Client: What are we trying to bind, and where?

Consultant: The target is a DUF3343 domain-containing protein from Actinomycetota, and the binder is an antibody Fv, with heavy chain HC and light chain LC. Every structure and outcome we discuss is computed; none has been measured.

Client: Here are the starting sequences, numbered sequentially along each chain.
Target: MLFKSGWRNQQTKENLVQDYSVVTFYSTHHALKAEKVLKKEVEILVVPVPRSISANCGIALKFPTSEAKKTEEILARNRVAFEGIFPWPNG
Starting antibody: VH: EVKLQESGGGLVQPGGSMKLSCVASGFTFSEKWMSWVRQSPEKGLEWVAEIMPKSLDYATHYAESVKGKFIISRDDSKSRLYLQMNSLRAEDTGIYYCVLEDIRRLIFDYWGQGTSVTVSS VL: DIQLTQSPAFMAASPGEKVTITCSVSSSDIDFYLHWYQQKSETSPKPWIYGTSNLVSGVPVRFSGSGSGTSYSLTISSMEAEDAATYYCQQSLIAPLTFGGGTKLEIK

A model of the two together, with the target as the first chain:
Amino acid sequence: MLFKSGWRNQQTKENLVQDYSVVTFYSTHHALKAEKVLKKEVEILVVPVPRSISANCGIALKFPTSEAKKTEEILARNRVAFEGIFPWPNG
Amino acid sequence: EVKLQESGGGLVQPGGSMKLSCVASGFTFSEKWMSWVRQSPEKGLEWVAEIMPKSLDYATHYAESVKGKFIISRDDSKSRLYLQMNSLRAEDTGIYYCVLEDIRRLIFDYWGQGTSVTVSS
Amino acid sequence: DIQLTQSPAFMAASPGEKVTITCSVSSSDIDFYLHWYQQKSETSPKPWIYGTSNLVSGVPVRFSGSGSGTSYSLTISSMEAEDAATYYCQQSLIAPLTFGGGTKLEIK
Repeated sequence: MLFKSGWRNQQTKENLVQDYSVVTFYSTHHALKAEKVLKKEVEILVVPVPRSISANCGIALKFPTSEAKKTEEILARNRVAFEGIFPWPNG
Repeated sequence: EVKLQESGGGLVQPGGSMKLSCVASGFTFSEKWMSWVRQSPEKGLEWVAEIMPKSLDYATHYAESVKGKFIISRDDSKSRLYLQMNSLRAEDTGIYYCVLEDIRRLIFDYWGQGTSVTVSS
Repeated sequence: DIQLTQSPAFMAASPGEKVTITCSVSSSDIDFYLHWYQQKSETSPKPWIYGTSNLVSGVPVRFSGSGSGTSYSLTISSMEAEDAATYYCQQSLIAPLTFGGGTKLEIK
């Protein structure tokens, strides 16, 4: 009777959990250029770098994890260097 | 460990053709931006061409000096990069390197050992 | 196209000497997109310094990079025999990606 895994899967997964990622940068200049080229194609939000992530610039861009490959490709195509892409902390 | 190994170089007469190959291992080849860079005593290091992954429709870009003569291509199932070189001239003589670009730092991160191409009569 | 001019083309240094190699660029927008490679005889180039001043992992701390605008430098604080090589600067901002002509550094 206790289908904890099945019960959680039925309710939680049907509510679609969207995971987020952040991209960090070497300078504010890189972050601003990245925002400009990304906002045309990716839903991004300017956020402070999470405290769990070490970065050279205090601002980052937050986006849905499903867009991570697209985000990397847009940055590369526009030749915008970045430090890395990390999971956005959910708690 | 990332490894890149070029082959297919050698001696060719002016006007001739040659196809270079590079076998890659130690990384997910199908997701990477790949380039050819050449080196000669007269011109030093010279970027030749790049090819993007399937997700970017295998888009290619060429240095002006080789546009229309060289064709970069890849076979992701074999983890191989190719360079078809046509209408070769003496100025195409050099060592040709297969290179892996790091798209985060925008540097040529890993280089093969190179294959020598000599265009001479 | 962005032109990179290295100076000097050749130099020699004694063990312990400070070495400075320069790279002049035709564009002032390069900044982080200026990189250095080390190449020893009969080997392929290796990334050495990226983004003007960041050492690639494994590069000795006696190496440093600096610069801004149109003028960039690679410095060795105290020359060692293993530092003898040719050093190339490179820009990655705009295609075609271009390299400097190289600086051949020998040990005295």
What does the site look like?

Consultant: It combines helix residues H29, H30, K33, E72, E73, A76 and R77 with strand residues E83 and G84 and loop residues Y26 and R79 to F82. So it offers both charges, some aromatic surface and small greasy patches. In the starting model, HC E101 forms a salt bridge with target R79, HC R104 lies against F82, and the light chain covers Y26, H30, R79 and A81.

Client: Assess whether LC F32Y/Y33F/L93E damages binding to the target. The first two sit in CDR-L1, the third in CDR-L3.

Consultant: It doesn't; predicted binding improves, and all three mutations carry forward. F32 packed against Y26, H30 and A81, while Y33 hydrogen-bonded to R79's backbone. Now F33 takes over that packing and Y32 has no lasting contact. E93 hydrogen-bonds to H30, where L93 had only grazed K33 and R79. A polar partner for H30 may help, but the three mutations can't be separated.

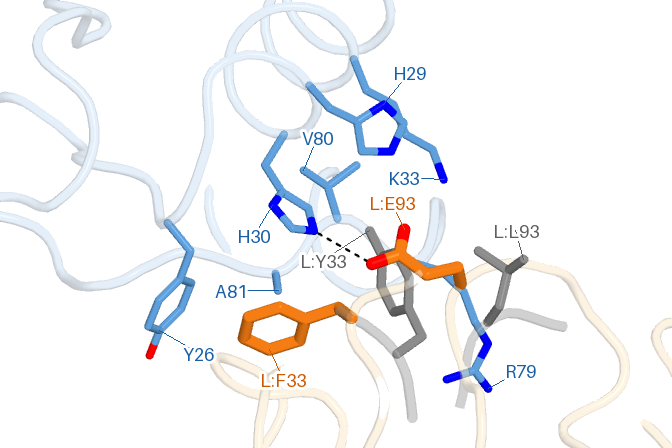
LC Y33F and L93E beside target residues Y26, H30, K33, R79 and A81, with old side chains gray, new ones orange and the target blue. The close-ups each come from a single predicted structure, whose polar contacts are dashed; the text follows the consensus of the predictions, so the two can differ.

Client: Is LC F33Y, on its own, likely to be harmful to binding?

Consultant: Yes, likely very harmful, so F33 stays. Y33 still packs against Y26, H30 and A81, so the listed contacts don't explain the drop. The one chemical change is an added hydroxyl, and my inference is that this greasy spot pays a price for it.

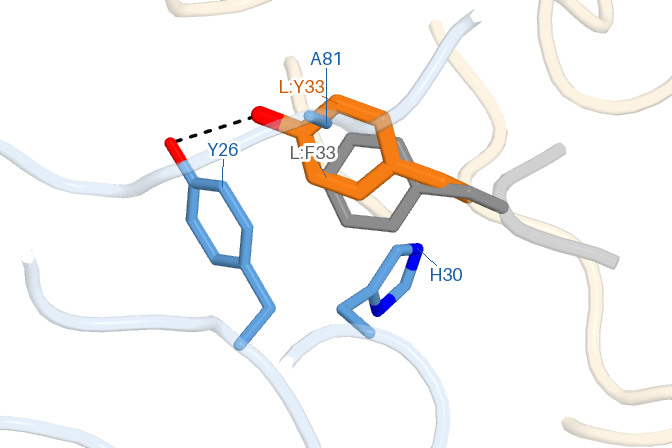
LC F33Y beside target residues Y26, H30 and A81.

Client: If we make HC E50L, in CDR-H2, do we lose affinity?

Consultant: No, affinity is predicted to be about the same, and E50 is kept. E50 forms a salt bridge with R79; L50 has no steady contact, and LC L97 also loses its packing on R79. Perhaps the loss is tolerated because HC E101 still supplies a negative charge to R79.

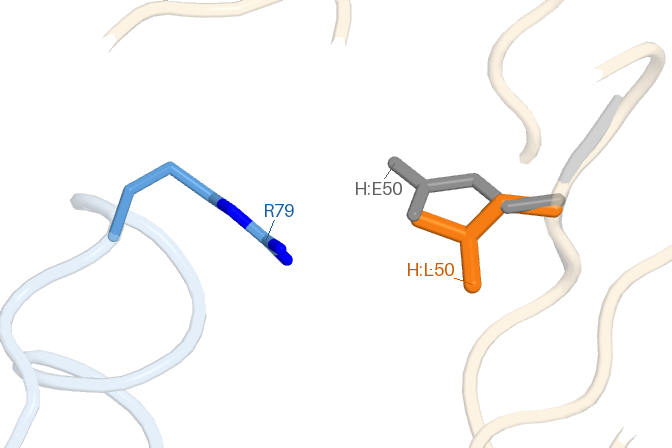
HC E50L beside target residue R79.

Client: Is the HC I103V/R104L plus LC L97F variant predicted to be the better binder here? That is two mutations in CDR-H3 and one in CDR-L3.

Consultant: No, it is predicted to be far worse, and the best design so far is unchanged. Before, I103 packed on A76, R104 packed on F82 and paired with it backbone to backbone, and L97 packed on R79. The mutant has no reliably modelled pose, so its contacts can't tell us why, or which mutation is to blame.

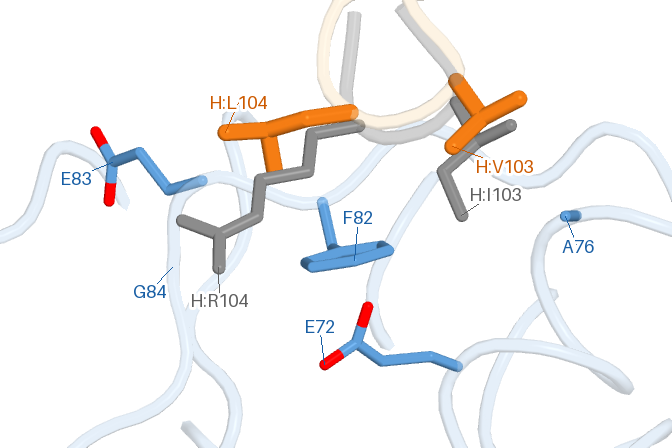
HC I103V and R104L beside target residues A76, F82 and E83.

Client: What verdict would you give HC L56D, in CDR-H2, for binding the target?

Consultant: Unfavourable; binding is predicted to go down, so L56 stays. L56 packs against E73. D56 gains a salt bridge with R77 but also sits near E73, which is negative too. That repulsion probably outweighs the new attraction.

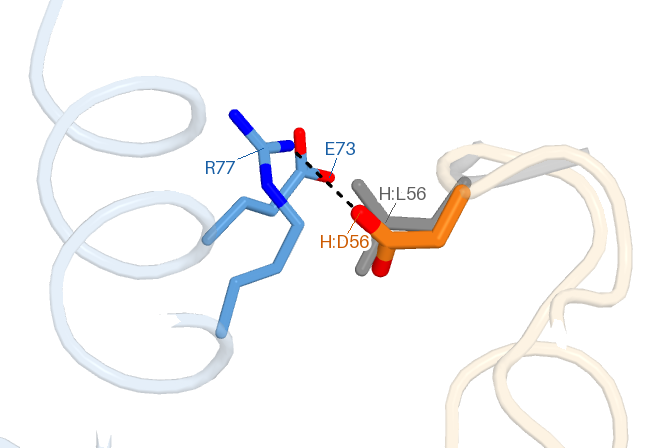
HC L56D beside target residues E73 and R77.

Client: I hope you don't mind my asking, but does LC S92D, in CDR-L3, reduce how well the binder holds onto the target?

Consultant: Yes, the hold is predicted to be greatly reduced, and S92 remains. S92 makes only slight contact with R79 in the best design so far. An acid near R79 might sound attractive, but the mutant has no dependable pose, so the contacts leave the drop unexplained.

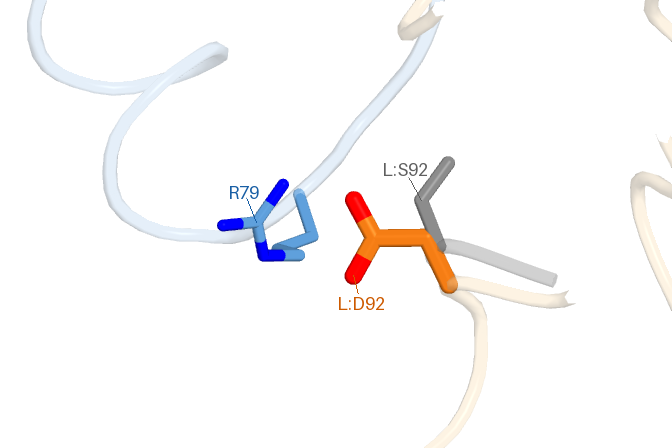
LC S92D beside target residue R79, with the mutant laid onto the earlier design's pose.

Client: Assess whether LC L97I, in CDR-L3, damages binding to the target.

Consultant: It doesn't; predicted binding improves, and I97 joins the best design so far. Both side chains pack on R79, and the HC E50 salt bridge with R79 even disappears. The contacts therefore don't account for the gain. Leucine and isoleucine are equally greasy and differ only in shape, so a better fit is possible but unproven.

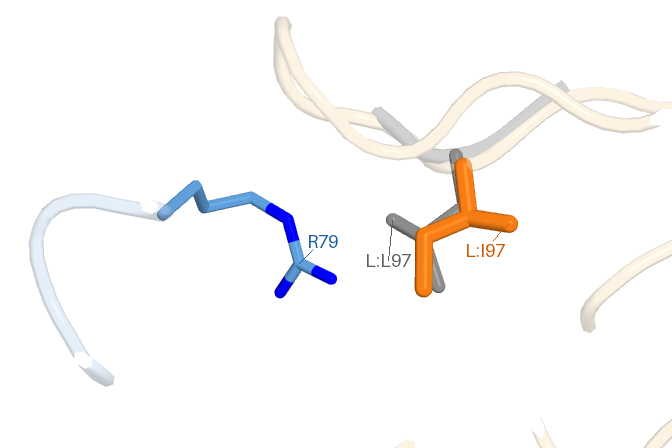
LC L97I beside target residue R79.

Client: Is HC R104L, this time alone, likely to be harmful to binding?

Consultant: Yes, likely very harmful, so R104 stays. L104 keeps the packing on F82 and the backbone-to-backbone hydrogen bond with it. What goes is the bond from R104's side chain to the backbone of E83. Leucine can't replace that polar contact, which probably explains at least part of the loss.

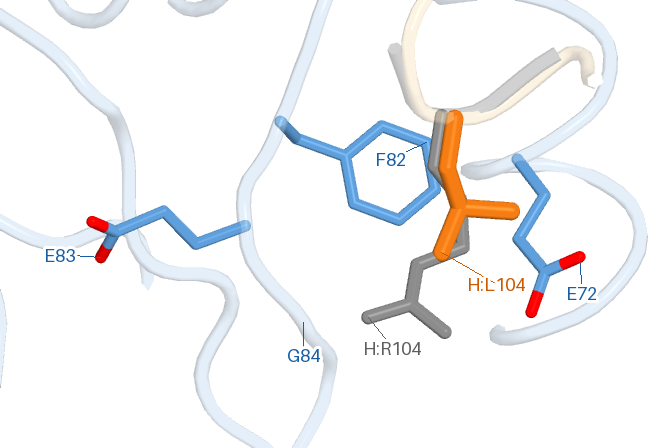
HC R104L beside target residues F82 and E83.

Client: If we make HC W33H, in CDR-H1, together with LC A95V, in CDR-L3, do we lose affinity?

Consultant: No, we are predicted to gain it, and both mutations carry forward. W33 packed on A76 and R77, whereas H33 makes only slight contact with A76. At LC 95, alanine and valine alike just brush R79. The HC E50 salt bridge with R79 returns, which may help, though losing it made little difference earlier. The pair was tried only together, so neither mutation earns the credit.

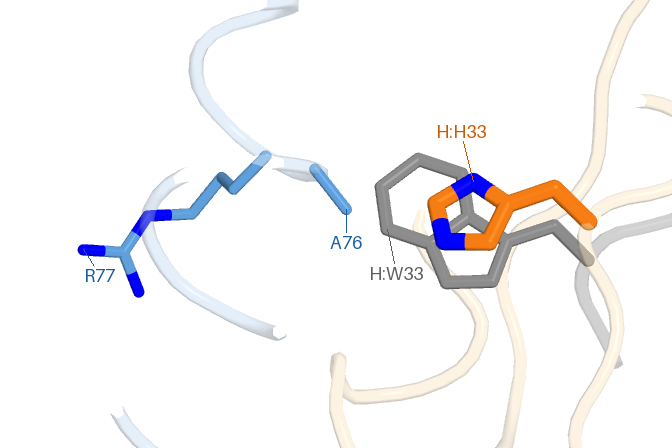
HC W33H beside target residues A76 and R77.

Client: Is the LC F33V variant predicted to be the better binder here?

Consultant: No, it is predicted to be far worse, and F33 stays. V33 still packs on Y26 and H30 but no longer on A81. Elsewhere, HC I103 loses E72 and LC Y50 loses Y26. Valine is smaller and lacks an aromatic ring, so it probably fills this spot poorly.

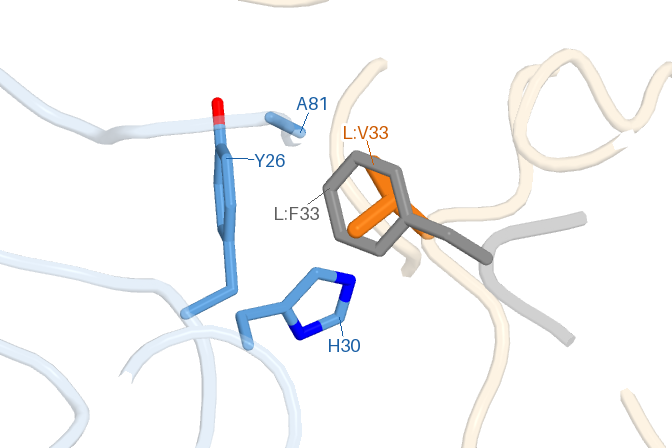
LC F33V beside target residues Y26, H30 and A81.

Client: What verdict would you give LC F33D/Y50D/E93D for binding the target? Y50 is a framework residue.

Consultant: Unfavourable; binding is predicted to go down sharply, and none is kept. D33 hydrogen-bonds to H30 but gives up Y26 and A81. D50 loses Y50's packing on Y26, and D93 loses E93's hydrogen bond to H30. HC S55 also drops its hydrogen bond to E73. Swapping aromatic surface for charge probably hurts, but the three effects can't be divided.

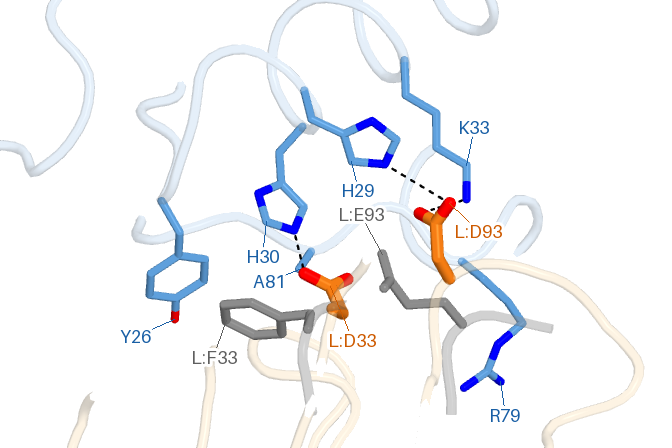
LC F33D and E93D beside target residues Y26, H30, K33 and A81.

Client: Does HC M52P/I103R with LC F33A reduce how well the binder holds onto the target?

Consultant: Yes, the hold is predicted to be greatly reduced, so all three are dropped. M52 had only brushed R77, and P52 has no steady contact. R103 keeps A76 and hydrogen-bonds to its backbone, but loses E72 and brings a positive charge close to R79. A33 is left with a slight touch on H30. Lost aromatic bulk at LC 33 is a likely contributor, not a proven sole cause.

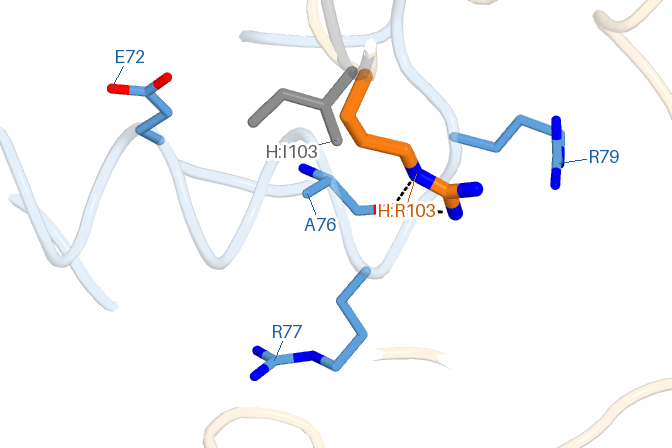
HC I103R beside target residues E72, A76 and R79.

Client: Assess whether HC I103P alone damages binding to the target.

Consultant: It does; predicted binding suffers, and I103 stays. I103 packs on E72 and A76, while P103 merely grazes F82. LC E93 gains a salt bridge with K33, but that doesn't rescue the mutant. Losing the greasy contact with A76 is the likeliest reason.

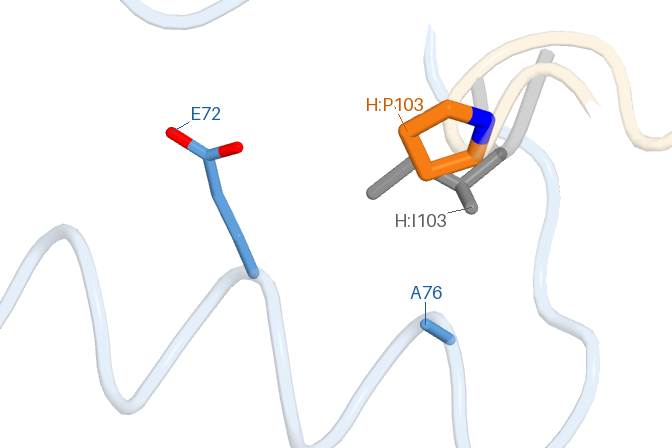
HC I103P beside target residues E72 and A76.

Client: Is HC R104Q/L106Q, in CDR-H3, with LC F33Y likely to be harmful to binding?

Consultant: Yes, likely very harmful, and the best design so far is unchanged. Q104 retains R104's contacts with F82 and E83, and Q106 still packs on R79 and A81. Y33 keeps Y26 and H30 but loses A81. F33Y was harmful alone in an earlier design, so it may contribute here; the glutamines' share is unknown.

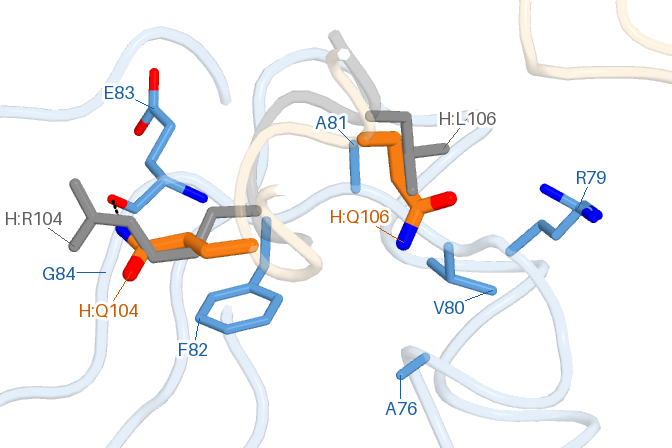
HC R104Q and L106Q beside target residues R79, A81, F82 and E83.

Client: If we make HC L106I with LC F33Y/E93S, do we lose affinity?

Consultant: Yes, affinity is predicted to fall steeply, and none is adopted. I106 packs on R79 and A81 just as L106 did. Y33 leaves Y26 but hydrogen-bonds to the backbones of R79 and A81, while S93 loses the bond to H30. Y32 now packs on Y26 and H30. Several contacts are gained, so a simple tally doesn't explain the result.

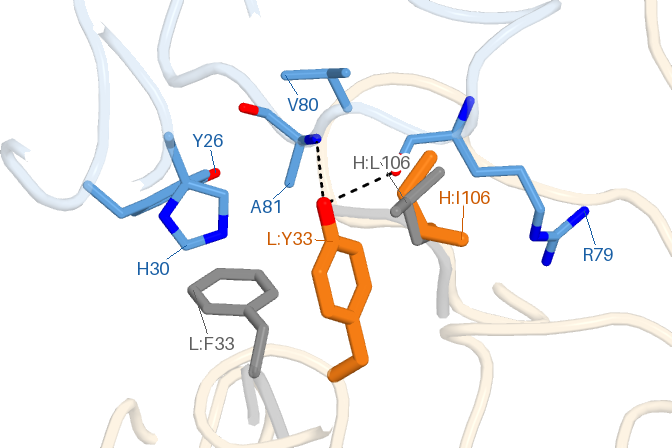
HC L106I and LC F33Y beside target residues Y26, H30, R79 and A81.

Client: Is HC E101M/I103L, in CDR-H3, with LC I97S predicted to be the better binder here?

Consultant: No, it is predicted to be far worse, and all three are rejected. M101 loses E101's salt bridge with R79, L103 keeps A76 but not E72, and S97 replaces packing on R79 with a hydrogen bond. Losing the charge pair probably matters, though the mutations weren't separated.

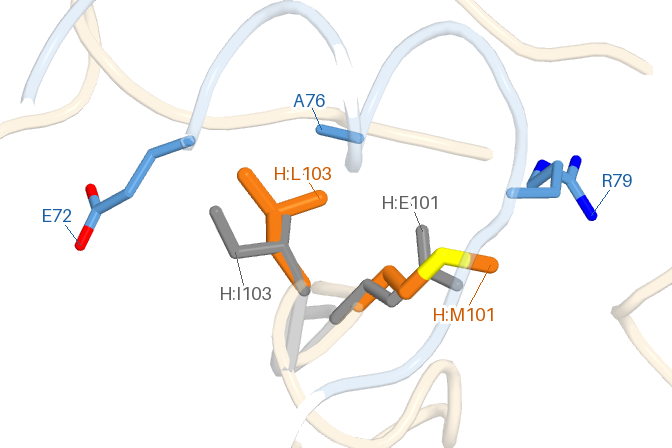
HC E101M and I103L beside target residues E72, A76 and R79.

Client: So which design finishes on top?

Consultant: The one carrying HC W33H and LC F32Y/Y33F/L93E/A95V/L97I, predicted to be far better than the start.
Final antibody: VH: EVKLQESGGGLVQPGGSMKLSCVASGFTFSEKHMSWVRQSPEKGLEWVAEIMPKSLDYATHYAESVKGKFIISRDDSKSRLYLQMNSLRAEDTGIYYCVLEDIRRLIFDYWGQGTSVTVSS VL: DIQLTQSPAFMAASPGEKVTITCSVSSSDIDYFLHWYQQKSETSPKPWIYGTSNLVSGVPVRFSGSGSGTSYSLTISSMEAEDAATYYCQQSEIVPITFGGGTKLEIK

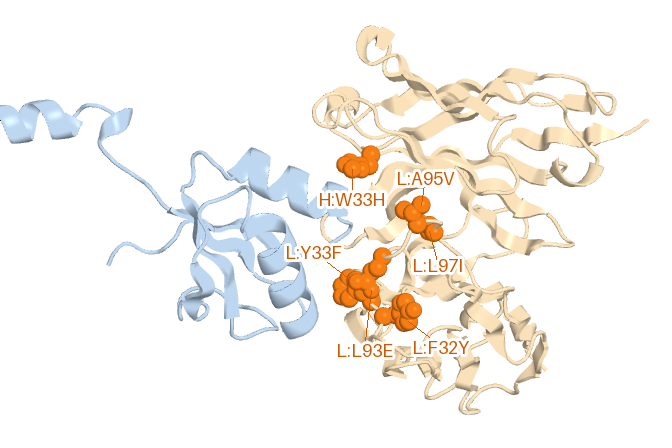
The whole final complex, with the target pale blue, the binder pale orange and side chains that differ from the start as orange spheres.

Client: What does this target want from a binder?

Consultant: The predictions favor phenylalanine at LC 33, against Y26, H30 and A81. Tyrosine and valine each fail there alone; alanine and aspartate fail in company. They favor arginine at HC 104, whose side chain reaches E83's backbone, since leucine alone is much worse. At HC 103 they favor isoleucine over proline; valine, leucine and arginine appear only in failed combinations.

Around R79, keep HC E101, though its removal was never tested alone. HC E50 looks optional. Isoleucine is preferred to leucine at LC 97, and S92 should not become aspartate. Near E73, keep HC L56 greasy and avoid adding an acid.

Hold the rest more loosely. LC E93 suits H30 on paper, but it arrived with other mutations, as did HC H33 and LC V95. HC L106 and LC Y50 pack well, yet their replacements were tested only in groups. Above all, a tidy set of contacts is no guarantee: LC F33Y kept its contacts and was still predicted to be much worse.